# A nanobody on the sheet face of archaeal ribosomal protein L1

The binder covered a stretch of β-sheet and flanking loops on archaeal 50S ribosomal protein L1, a surface mixing exposed methionines and aromatic rings with polar groups and lysines. All structures and binding outcomes described here were computed, not measured.

Target: MEKEDVIKAIKELKEKSSKRNFKQTVDLVVTLSGLDLKKSENQVDFTLNLPNPTGKDIKVAAFTGPELKASAKENCDEVIDVDEFPKYAKDKKSIKKLSKEYDYFIAQANIMPKVASTFGKVLGPRGKMPNPKAGCVVPPNANLKQLVARLKSTSRVTAKTSLMCQNTVGKEDQEEEKIAENVMAIFDSLMNHLPGGKQNVKNVYIKLTMSKPKKIEA

Starting nanobody: QVQLQESGGGLVQAGGSLRLSCAASGRPLSNFAVGWYRQAPGKERELVATIEVNGGADYADSVRGRFTIARDNAKNTVYLQMNSLNPEDTAVYYCNAMDFQGEDDDVEEYWGQGTQVTVSS

This is the structural model for those sequences.
């Protein structure tokens, strides 16, 4: 499967879709064969960072001191200055709102104890505390552009109970080449995680959310 | 076989809110992509919101920021929360569910009967 085949399929999909005032999500679907998913070593479950944003509405908020604030304002969807933390500490309802509105939280490393004491009781049980292993606890002078782009383009590929992987790769109004680069990244990574590699692949499709899928021919 | 039943429509003043429900019987909606469509009198049916099996949601530009689609798999129901309604939102709203099993000719599609939403000025 070549990138050019993917680009062709995306263009055909867009031409056949209704030209509405609705920009649908574009998904990659890979169907599998020759795998016994009852054996855990045959299950697919991995993450990768895509080369391009998918247009998924992923919201990133940052907890900042004075040093990180400018980078966070430029790159994040919300900035919560450490000076605002006492207001949140007195109003757990406002913290619950943040947890519902934002998918990822970044924190300036030197204020992380204050983040934990102020937000930990609400964000911790919800799995939304800034995660050091994901790179979300950063030095005060960090440039957040690449981190935020990475968080907004993270994709998890799974096949645990069904012989199918389905992943968002873009939006209908994005350039076909950008979408195709995401498709190739997922497909190549999937080949490295399948026990039989390419032999476990049955079919590859591209689809809009509410459309008949388009099979990608090699 | 799946049957879809919409509810929650009605008459509301401009600026008001309604929550539409699309409840399914037969099979889990968790396996379906679900779309809310609307059709105003004399107009084509239009897609207003979608939710994929993985939970990813999308919206028409005319409703973005005002409408929220959400899935409750325990109740086998998809909701459309409609806030800040205006008279142009007046339409019959339809729930559509598509089950993609990974075969290009095996897409199953189901429609509800529709629920009327009327927004007075």
């Amino acid at each position: 499967m070549e990138k050019e085949d993917v680009i062709k399929a995306i263009k055909e999909l867009k031409e056949k879709s209704s030209k509405r005032n609705f920009k649908q999500t574009v998904d990659l679907v890979v169907t599998l064969s020759g795998l016994d998913l009852k054996k855990s070593e045959n299950q697919v479950d991995f993450t990768l960072n895509l080369p391009n944003p998918t247009g998924k509405d992923i919201k990133v908020a940052a907890f900042t001191g004075p040093e990180l604030k400018a980078s966070a304002k430029e790159n994040c969807d919300e900035v919560i200055d450490v000076d605002e933390f006492p207001k949140y500490a007195k109003d757990k309802k406002s913290i619950k709102k943040l947890s519902k509105e934002y998918d990822y939280f970044i924190a300036q490393a030197n204020i992380m104890p204050k983040v934990a004491s102020t937000f930990g009781k609400v964000l911790g049980p919800r799995g939304k505390m800034p995660n050091p292993k994901a790179g979300c606890v950063v030095p005060p002078n960090a440039n957040l552009k690449q981190l935020v782009a990475r968080l907004k383009s993270t994709s998890r590929v799974t096949a645990k109970t069904s012989l199918m992987c389905q992943n968002t790769v873009g939006k209908e109004d994005q350039e076909e080449e950008k979408i195709a680069e995401n498709v190739m990244a997922i497909f190549d990574s999937l080949m490295n995680h399948l026990p039989g590699g390419k032999q476990n692949v049955k079919n590859v499709y591209i689809k809009l959310t509410m459309s008949k899928p388009k099979k990608i021919e090699a | 076989q799946v049957q879809l039943q919409e509810s929650g429509g009605g008459l509301v003043q401009a600026g008001g809110s309604l929550r539409l429900s699309c409840a399914a019987s037969g099979r889990p909606l968790s396996n379906f992509a679900v779309g809310w469509y609307r059709q105003a009198p004399g107009k084509e049916r239009e897609l207003v919101a979608t939710i994929e099996v993985n939970g990813g949601a999308d919206y028409a530009d005319s409703v973005r920021g005002r409408f929220t689609i959400a899935r409750d798999n325990a109740k086998n129901t998809v909701y459309l929360q409609m806030n800040s309604l205006n008279p142009e939102d007046t339409a019959v709203y339809y729930c559509n569910a598509m089950d993609f099993q990974g075969e290009d000719d095996d897409v199953e599609e189901y429609w509800g009967q529709g629920t009327q939403v009327t927004v007075s000025s």

Residues are numbered sequentially along each chain, without an antibody numbering scheme. Each mutant was built on the baseline, the best design up to that point.

## G35M/M98T/F100T

Binder G35 grazed target M210, M98 rested against it, and F100 covered target V29, Y205 and P213. With these substitutions, predicted affinity fell sharply. No reliable pose emerged, perhaps because two small threonines could not replace the lost hydrophobic surface.

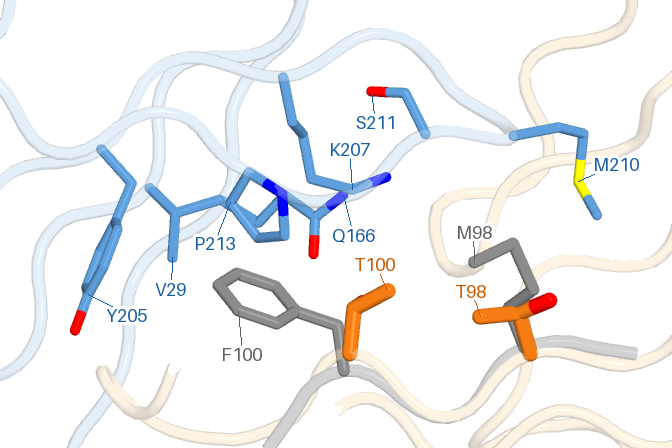
F100T and M98T overlaid on the earlier pose near target V29, Y205 and M210, with old side chains gray, new ones orange and target residues blue. Dashes in these pictures mark polar contacts in a single prediction; the text counts only contacts that most of the models share.

## A33L/Y59W/D104I

Binder A33 brushed target T209 and M210, Y59 brushed F22, and the D104 backbone hydrogen-bonded to Y205. In the model, this mutant looked like a step backward. L33 and I104 added packing, but the pose shifted and binder E52 lost its hydrogen bond to target Q166, suggesting that the packing came at the expense of polar fit.

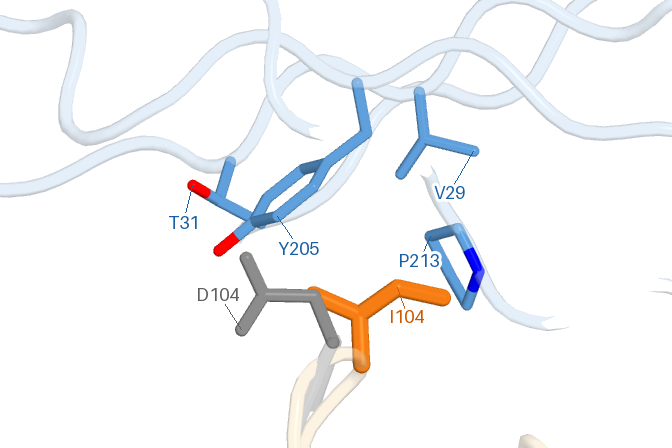
D104I near target V29, Y205 and P213, with the old binder overlaid on the new pose.

## T50A/D58W/E103D

Binder T50 lay against target F22, T209 and M210. D58 touched F22, hydrogen-bonded to T25 and paired with K171, while E103 paired with K202. The prediction was a far poorer binder than the baseline. It found no dependable pose, possibly because packing and charge pairing were disturbed together.

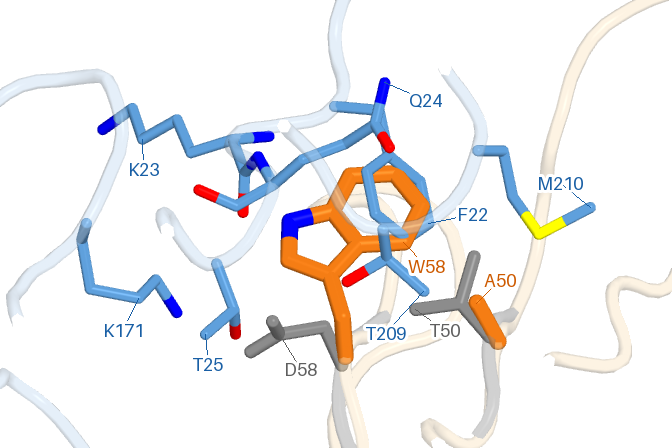
D58W and T50A overlaid on the earlier pose near target F22, T25 and K171.

## G35H/Y59F/D104S

Binder G35 and Y59 made only glancing contacts, and D104 bound target Y205 through its backbone. Once these were replaced, the target was expected to find a much looser partner. The complex could not be modelled with confidence, which such modest contacts did not explain.

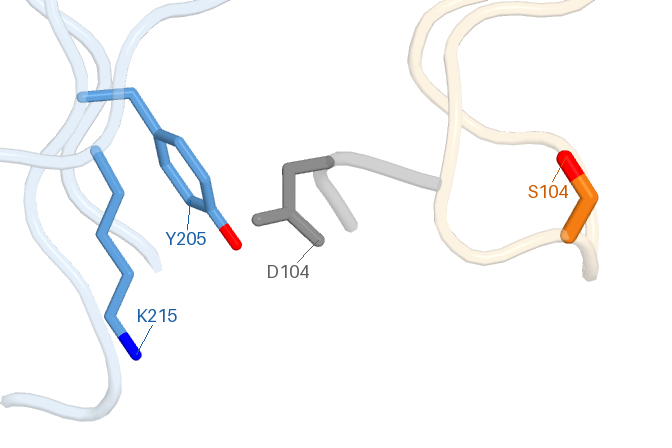
D104S overlaid on the earlier pose near target Y205 and K215.

## G35N/D58E/D104T

These substitutions altered binder G35 beside target M210, D104 at Y205, and D58 at T25 and K171. Predicted recognition was far poorer than in the baseline, again without a trustworthy pose. Glutamate kept the charge at 58, so its extra length or crowding at 35 may have mattered.

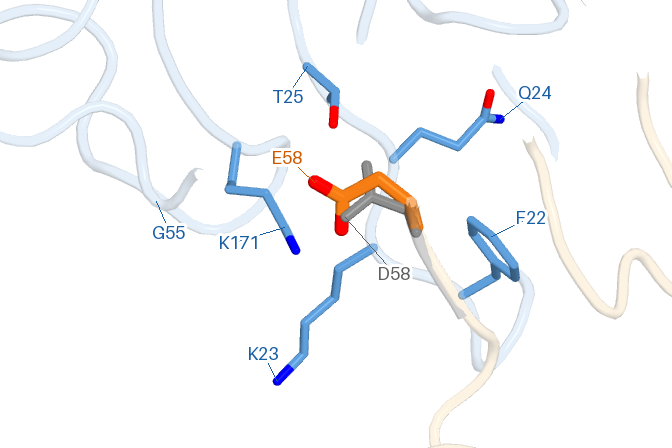
D58E overlaid on the earlier pose near target F22, T25 and K171.

## V53G/D58Y/E103L/D105N

Binder V53 and D105 had no stable partners, whereas D58 and E103 formed salt bridges with target K171 and K202. The computed outlook was strongly negative, and no pose was convincing. Removing three acids plausibly weakened attraction to the target's lysines.

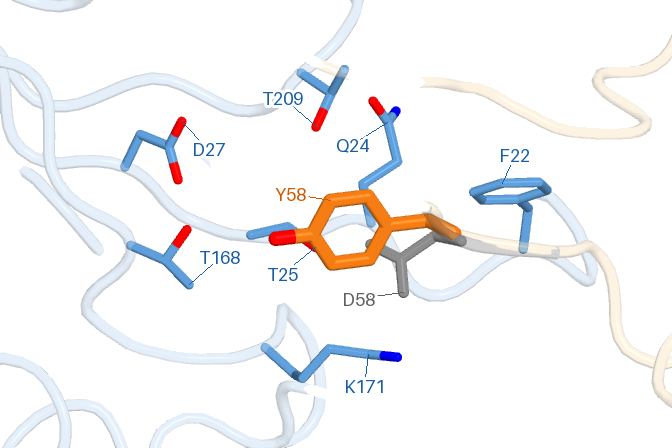
D58Y overlaid on the earlier pose near target F22, T25 and K171.

## A33Y/E52Y/M98Q

Binder A33 and M98 flanked target M210, while E52 bonded to Q166 and K207 despite the nearby acid D27. With this set, predicted affinity dropped steeply. In a different pose, Y33 hydrogen-bonded to target D27 and Y52 to T168, while Q98 hardly touched anything. The new bonds apparently could not replace the salt bridge and methionine packing.

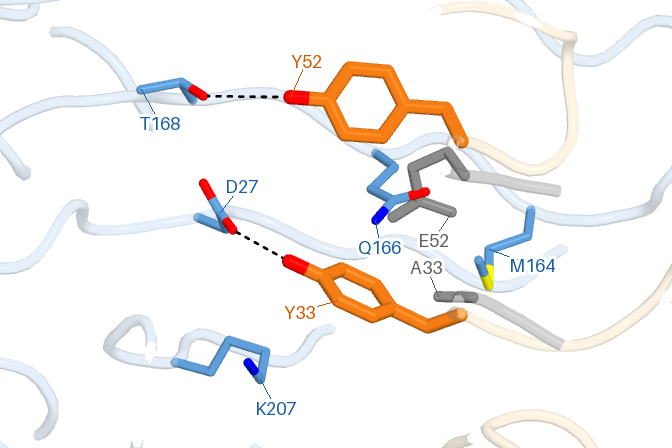
E52Y and A33Y near target D27, Q166 and T168, with the old binder overlaid on the new pose.

## A33D/M98L/Q101L

Binder A33 skimmed target T209 and M210, M98 leaned on M210, and Q101 had no steady partner. In the model, this mutant looked like an improvement, and it became the baseline.

D33 hydrogen-bonded to target Q166 and paired with K207, taking over both roles from binder E52. L98 kept the packing against target M210, and L101 reached T31 and M164. Elsewhere, binder N31 bonded to target S162, Y37 bonded to the M210 backbone, and V53 met M164. A short acid at the lysine and added hydrophobic cover probably both helped, though neither was tested alone.

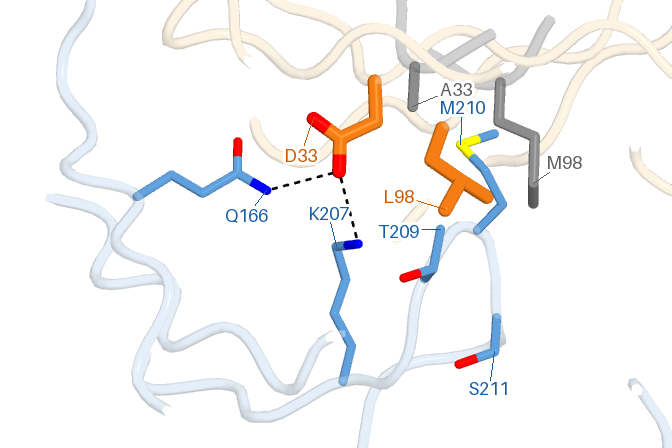
A33D and M98L near target Q166, K207 and M210.

## D33Y/E52H/Y59I

Binder D33 held target Q166 and K207, E52 lay against Q166, and Y59 grazed F22. The prediction was a much poorer binder than the baseline. The pose moved, with Y33 bonding to target D27 and H52 to Q166. Neither offered K207 a negative charge, a likely cost.

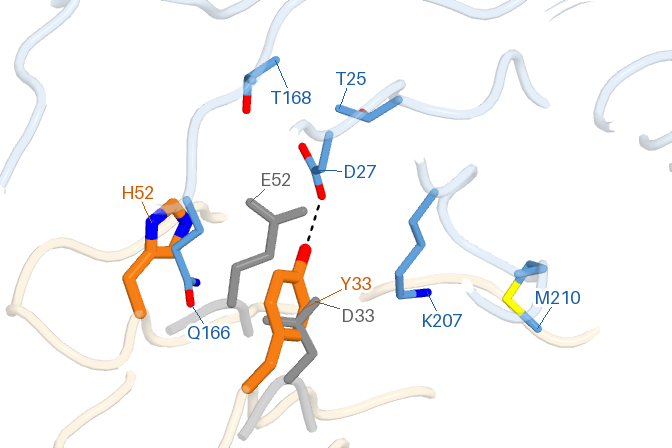
D33Y and E52H near target D27, Q166 and K207.

## G56D/D105G/E108Y

Binder G56 and E108 had no lasting contacts, and the D105 backbone now bonded to target Y205. With these substitutions, the target was expected to find an essentially unchanged partner, so the baseline was kept. D56 paired with target K56, and G105 preserved the backbone bond, which needed no side chain. Binder F100 lost contact with target P213, perhaps offsetting the new bridge.

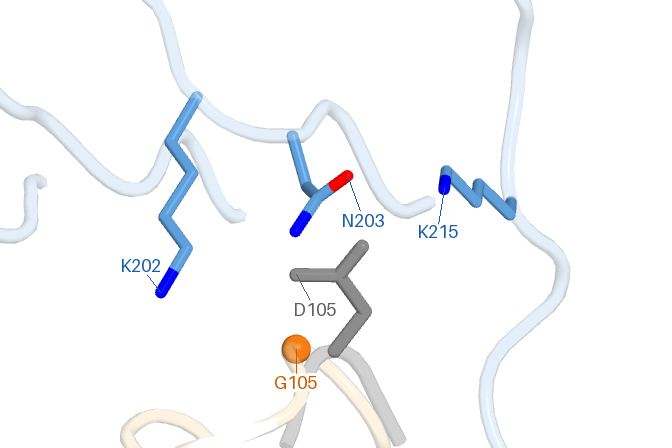
D105G near target K202, N203 and K215.

## D33H/D58M/L98V

Binder D33 engaged target Q166 and K207, D58 rested on F22, and L98 on M210. Modelled recognition was far poorer, with no credible pose. Histidine gave up the charge pair, and valine may have been too short to cover the methionine.

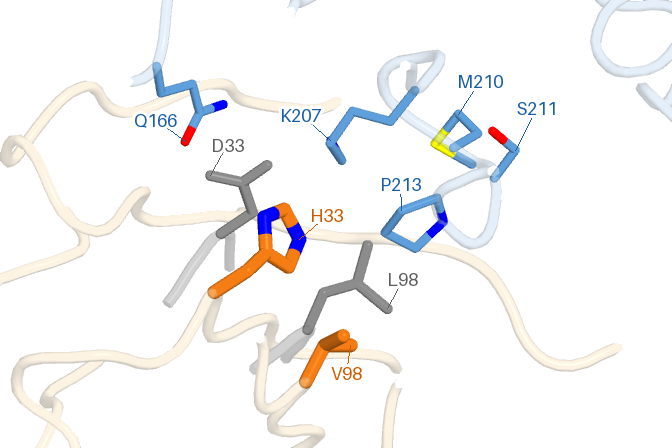
D33H and L98V near target Q166, K207 and M210.

## V53I/L101Y/D105T

Binder V53 and L101 shared target M164, and the D105 backbone bound Y205. The predicted outlook was decidedly negative. No reliable complex formed; two larger side chains may have crowded the methionine.

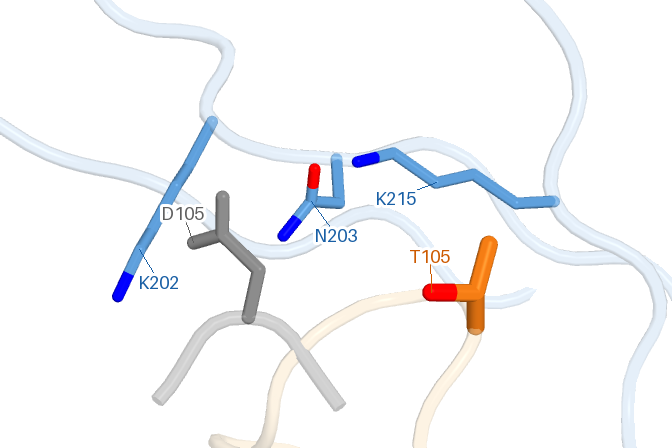
D105T overlaid on the earlier pose near target K202, N203 and K215.

## N31L/D33W/T50L

Binder N31 bonded to target S162, D33 to Q166 and K207, and T50 touched F22, T209 and M210. With all three replaced, computed affinity fell heavily. In a shifted pose, L31 lost its partner, L50 kept only target M210, and W33 lay on M164 and bonded to Q166. The ring's bulk evidently did not compensate for the lost contacts.

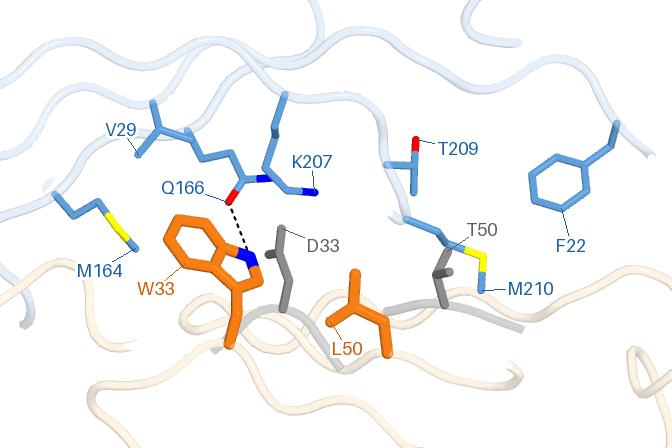
D33W and T50L near target M164, Q166, K207 and M210.

## E52D/L98Y/F100H

Binder E52 touched target Q166, L98 touched M210, and F100 spanned V29, M164, Y205, K207 and P213. This mutant looked like a step backward in the model. Y98 extended to target S211 and K212, but H100 retained only M164 and K207, and D52 stayed near D27 without its Q166 contact. Histidine probably covered the hydrophobic patch less well.

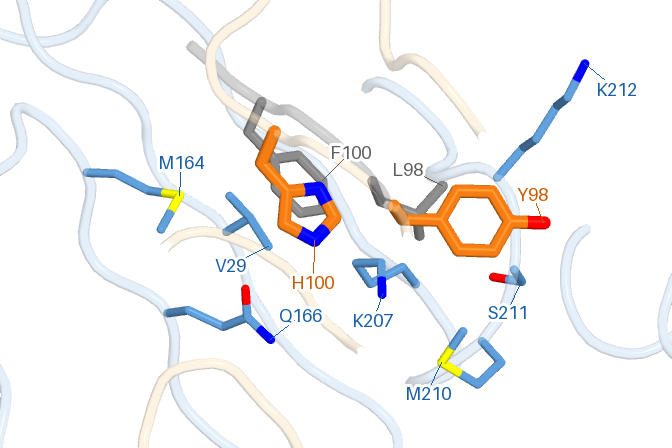
F100H and L98Y near target V29, M164, K207 and M210.

## L29I/N54T/G56D/D105G

Binder L29 and G56 lacked steady partners, N54 bonded to the backbone of target Q166, and the D105 backbone bound Y205. The prediction was a better binder, which became the new baseline.

T54 settled against target Q166, D56 paired with K56 despite the nearby target D103, and the G105 backbone bound both N203 and Y205. Binder E52 regained its bridge to target K207, although Y37 lost its hydrogen bond, and I29 made no steady contact. G56D/D105G had been neutral alongside E108Y, so the difference probably lay in adding L29I/N54T or retaining E108.

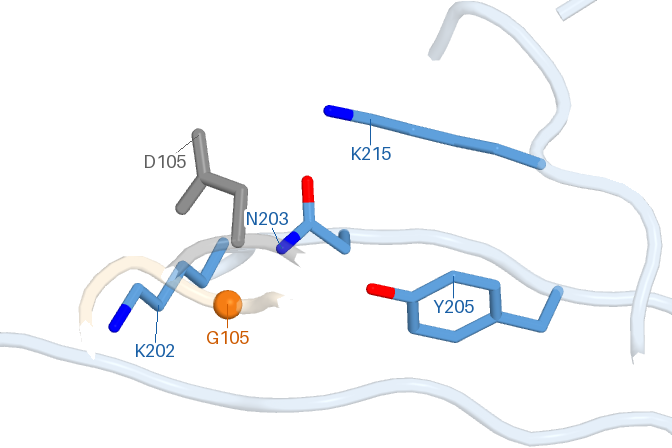
D105G near target K202, N203 and Y205.

## G35S/D58E/L101I/G102T

Binder G35 bordered target M210, D58 lay on F22, L101 covered T31 and M164, and G102 had no steady partner. The target was expected to find this mutant a far looser partner. E58 bonded to target T25 and T209, T102 reached K202, and I101 traded T31 for L163. These gains seemingly mattered less than the loss of binder L47 packing on target F22, T50 packing on M210, and the E52 bridge to K207.

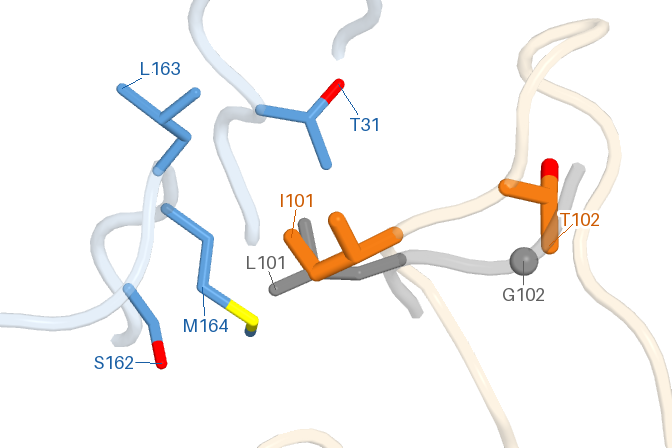
L101I and G102T near target T31, L163 and M164.

## What the target wants from a binder

The best design carried A33D/M98L/Q101L and L29I/N54T/G56D/D105G. It had a confidently modelled interface and was predicted to bind far better than the starting nanobody.

Final sequence: QVQLQESGGGLVQAGGSLRLSCAASGRPISNFDVGWYRQAPGKERELVATIEVTGDADYADSVRGRFTIARDNAKNTVYLQMNSLNPEDTAVYYCNALDFLGEDGDVEEYWGQGTQVTVSS

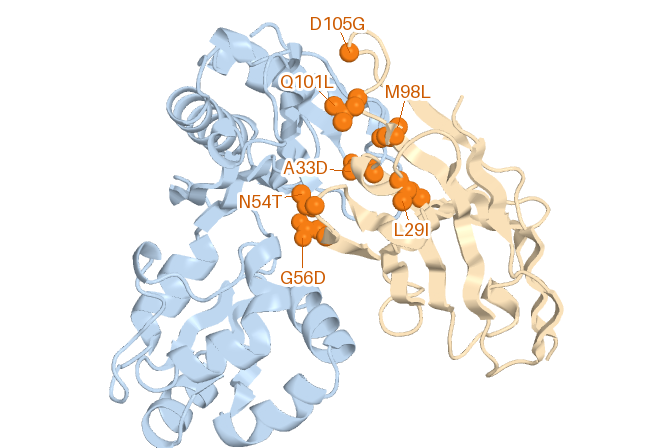
The final complex, with the target pale blue, the binder pale orange and side chains that differ from the start as orange spheres.

The predictions favored fitted hydrophobic cover: binder L47 and T50 over target F22 and M210, L98 on M210, V53 and L101 on M164, and F100 across V29, M164 and P213. They also favored acids facing lysines, with binder D33 and E52 at target K207 and D56 at K56. Binder N31 supplied a hydrogen bond to target S162, while G105 bound N203 and Y205 through backbone alone.

The models disfavored mutants with rings at binder position 33, polar replacements for F100, or any tested replacement of G35 or D58. Because substitutions always came in groups, these are patterns rather than isolated effects. New contacts seldom paid when the pose moved or established packing and salt bridges were lost.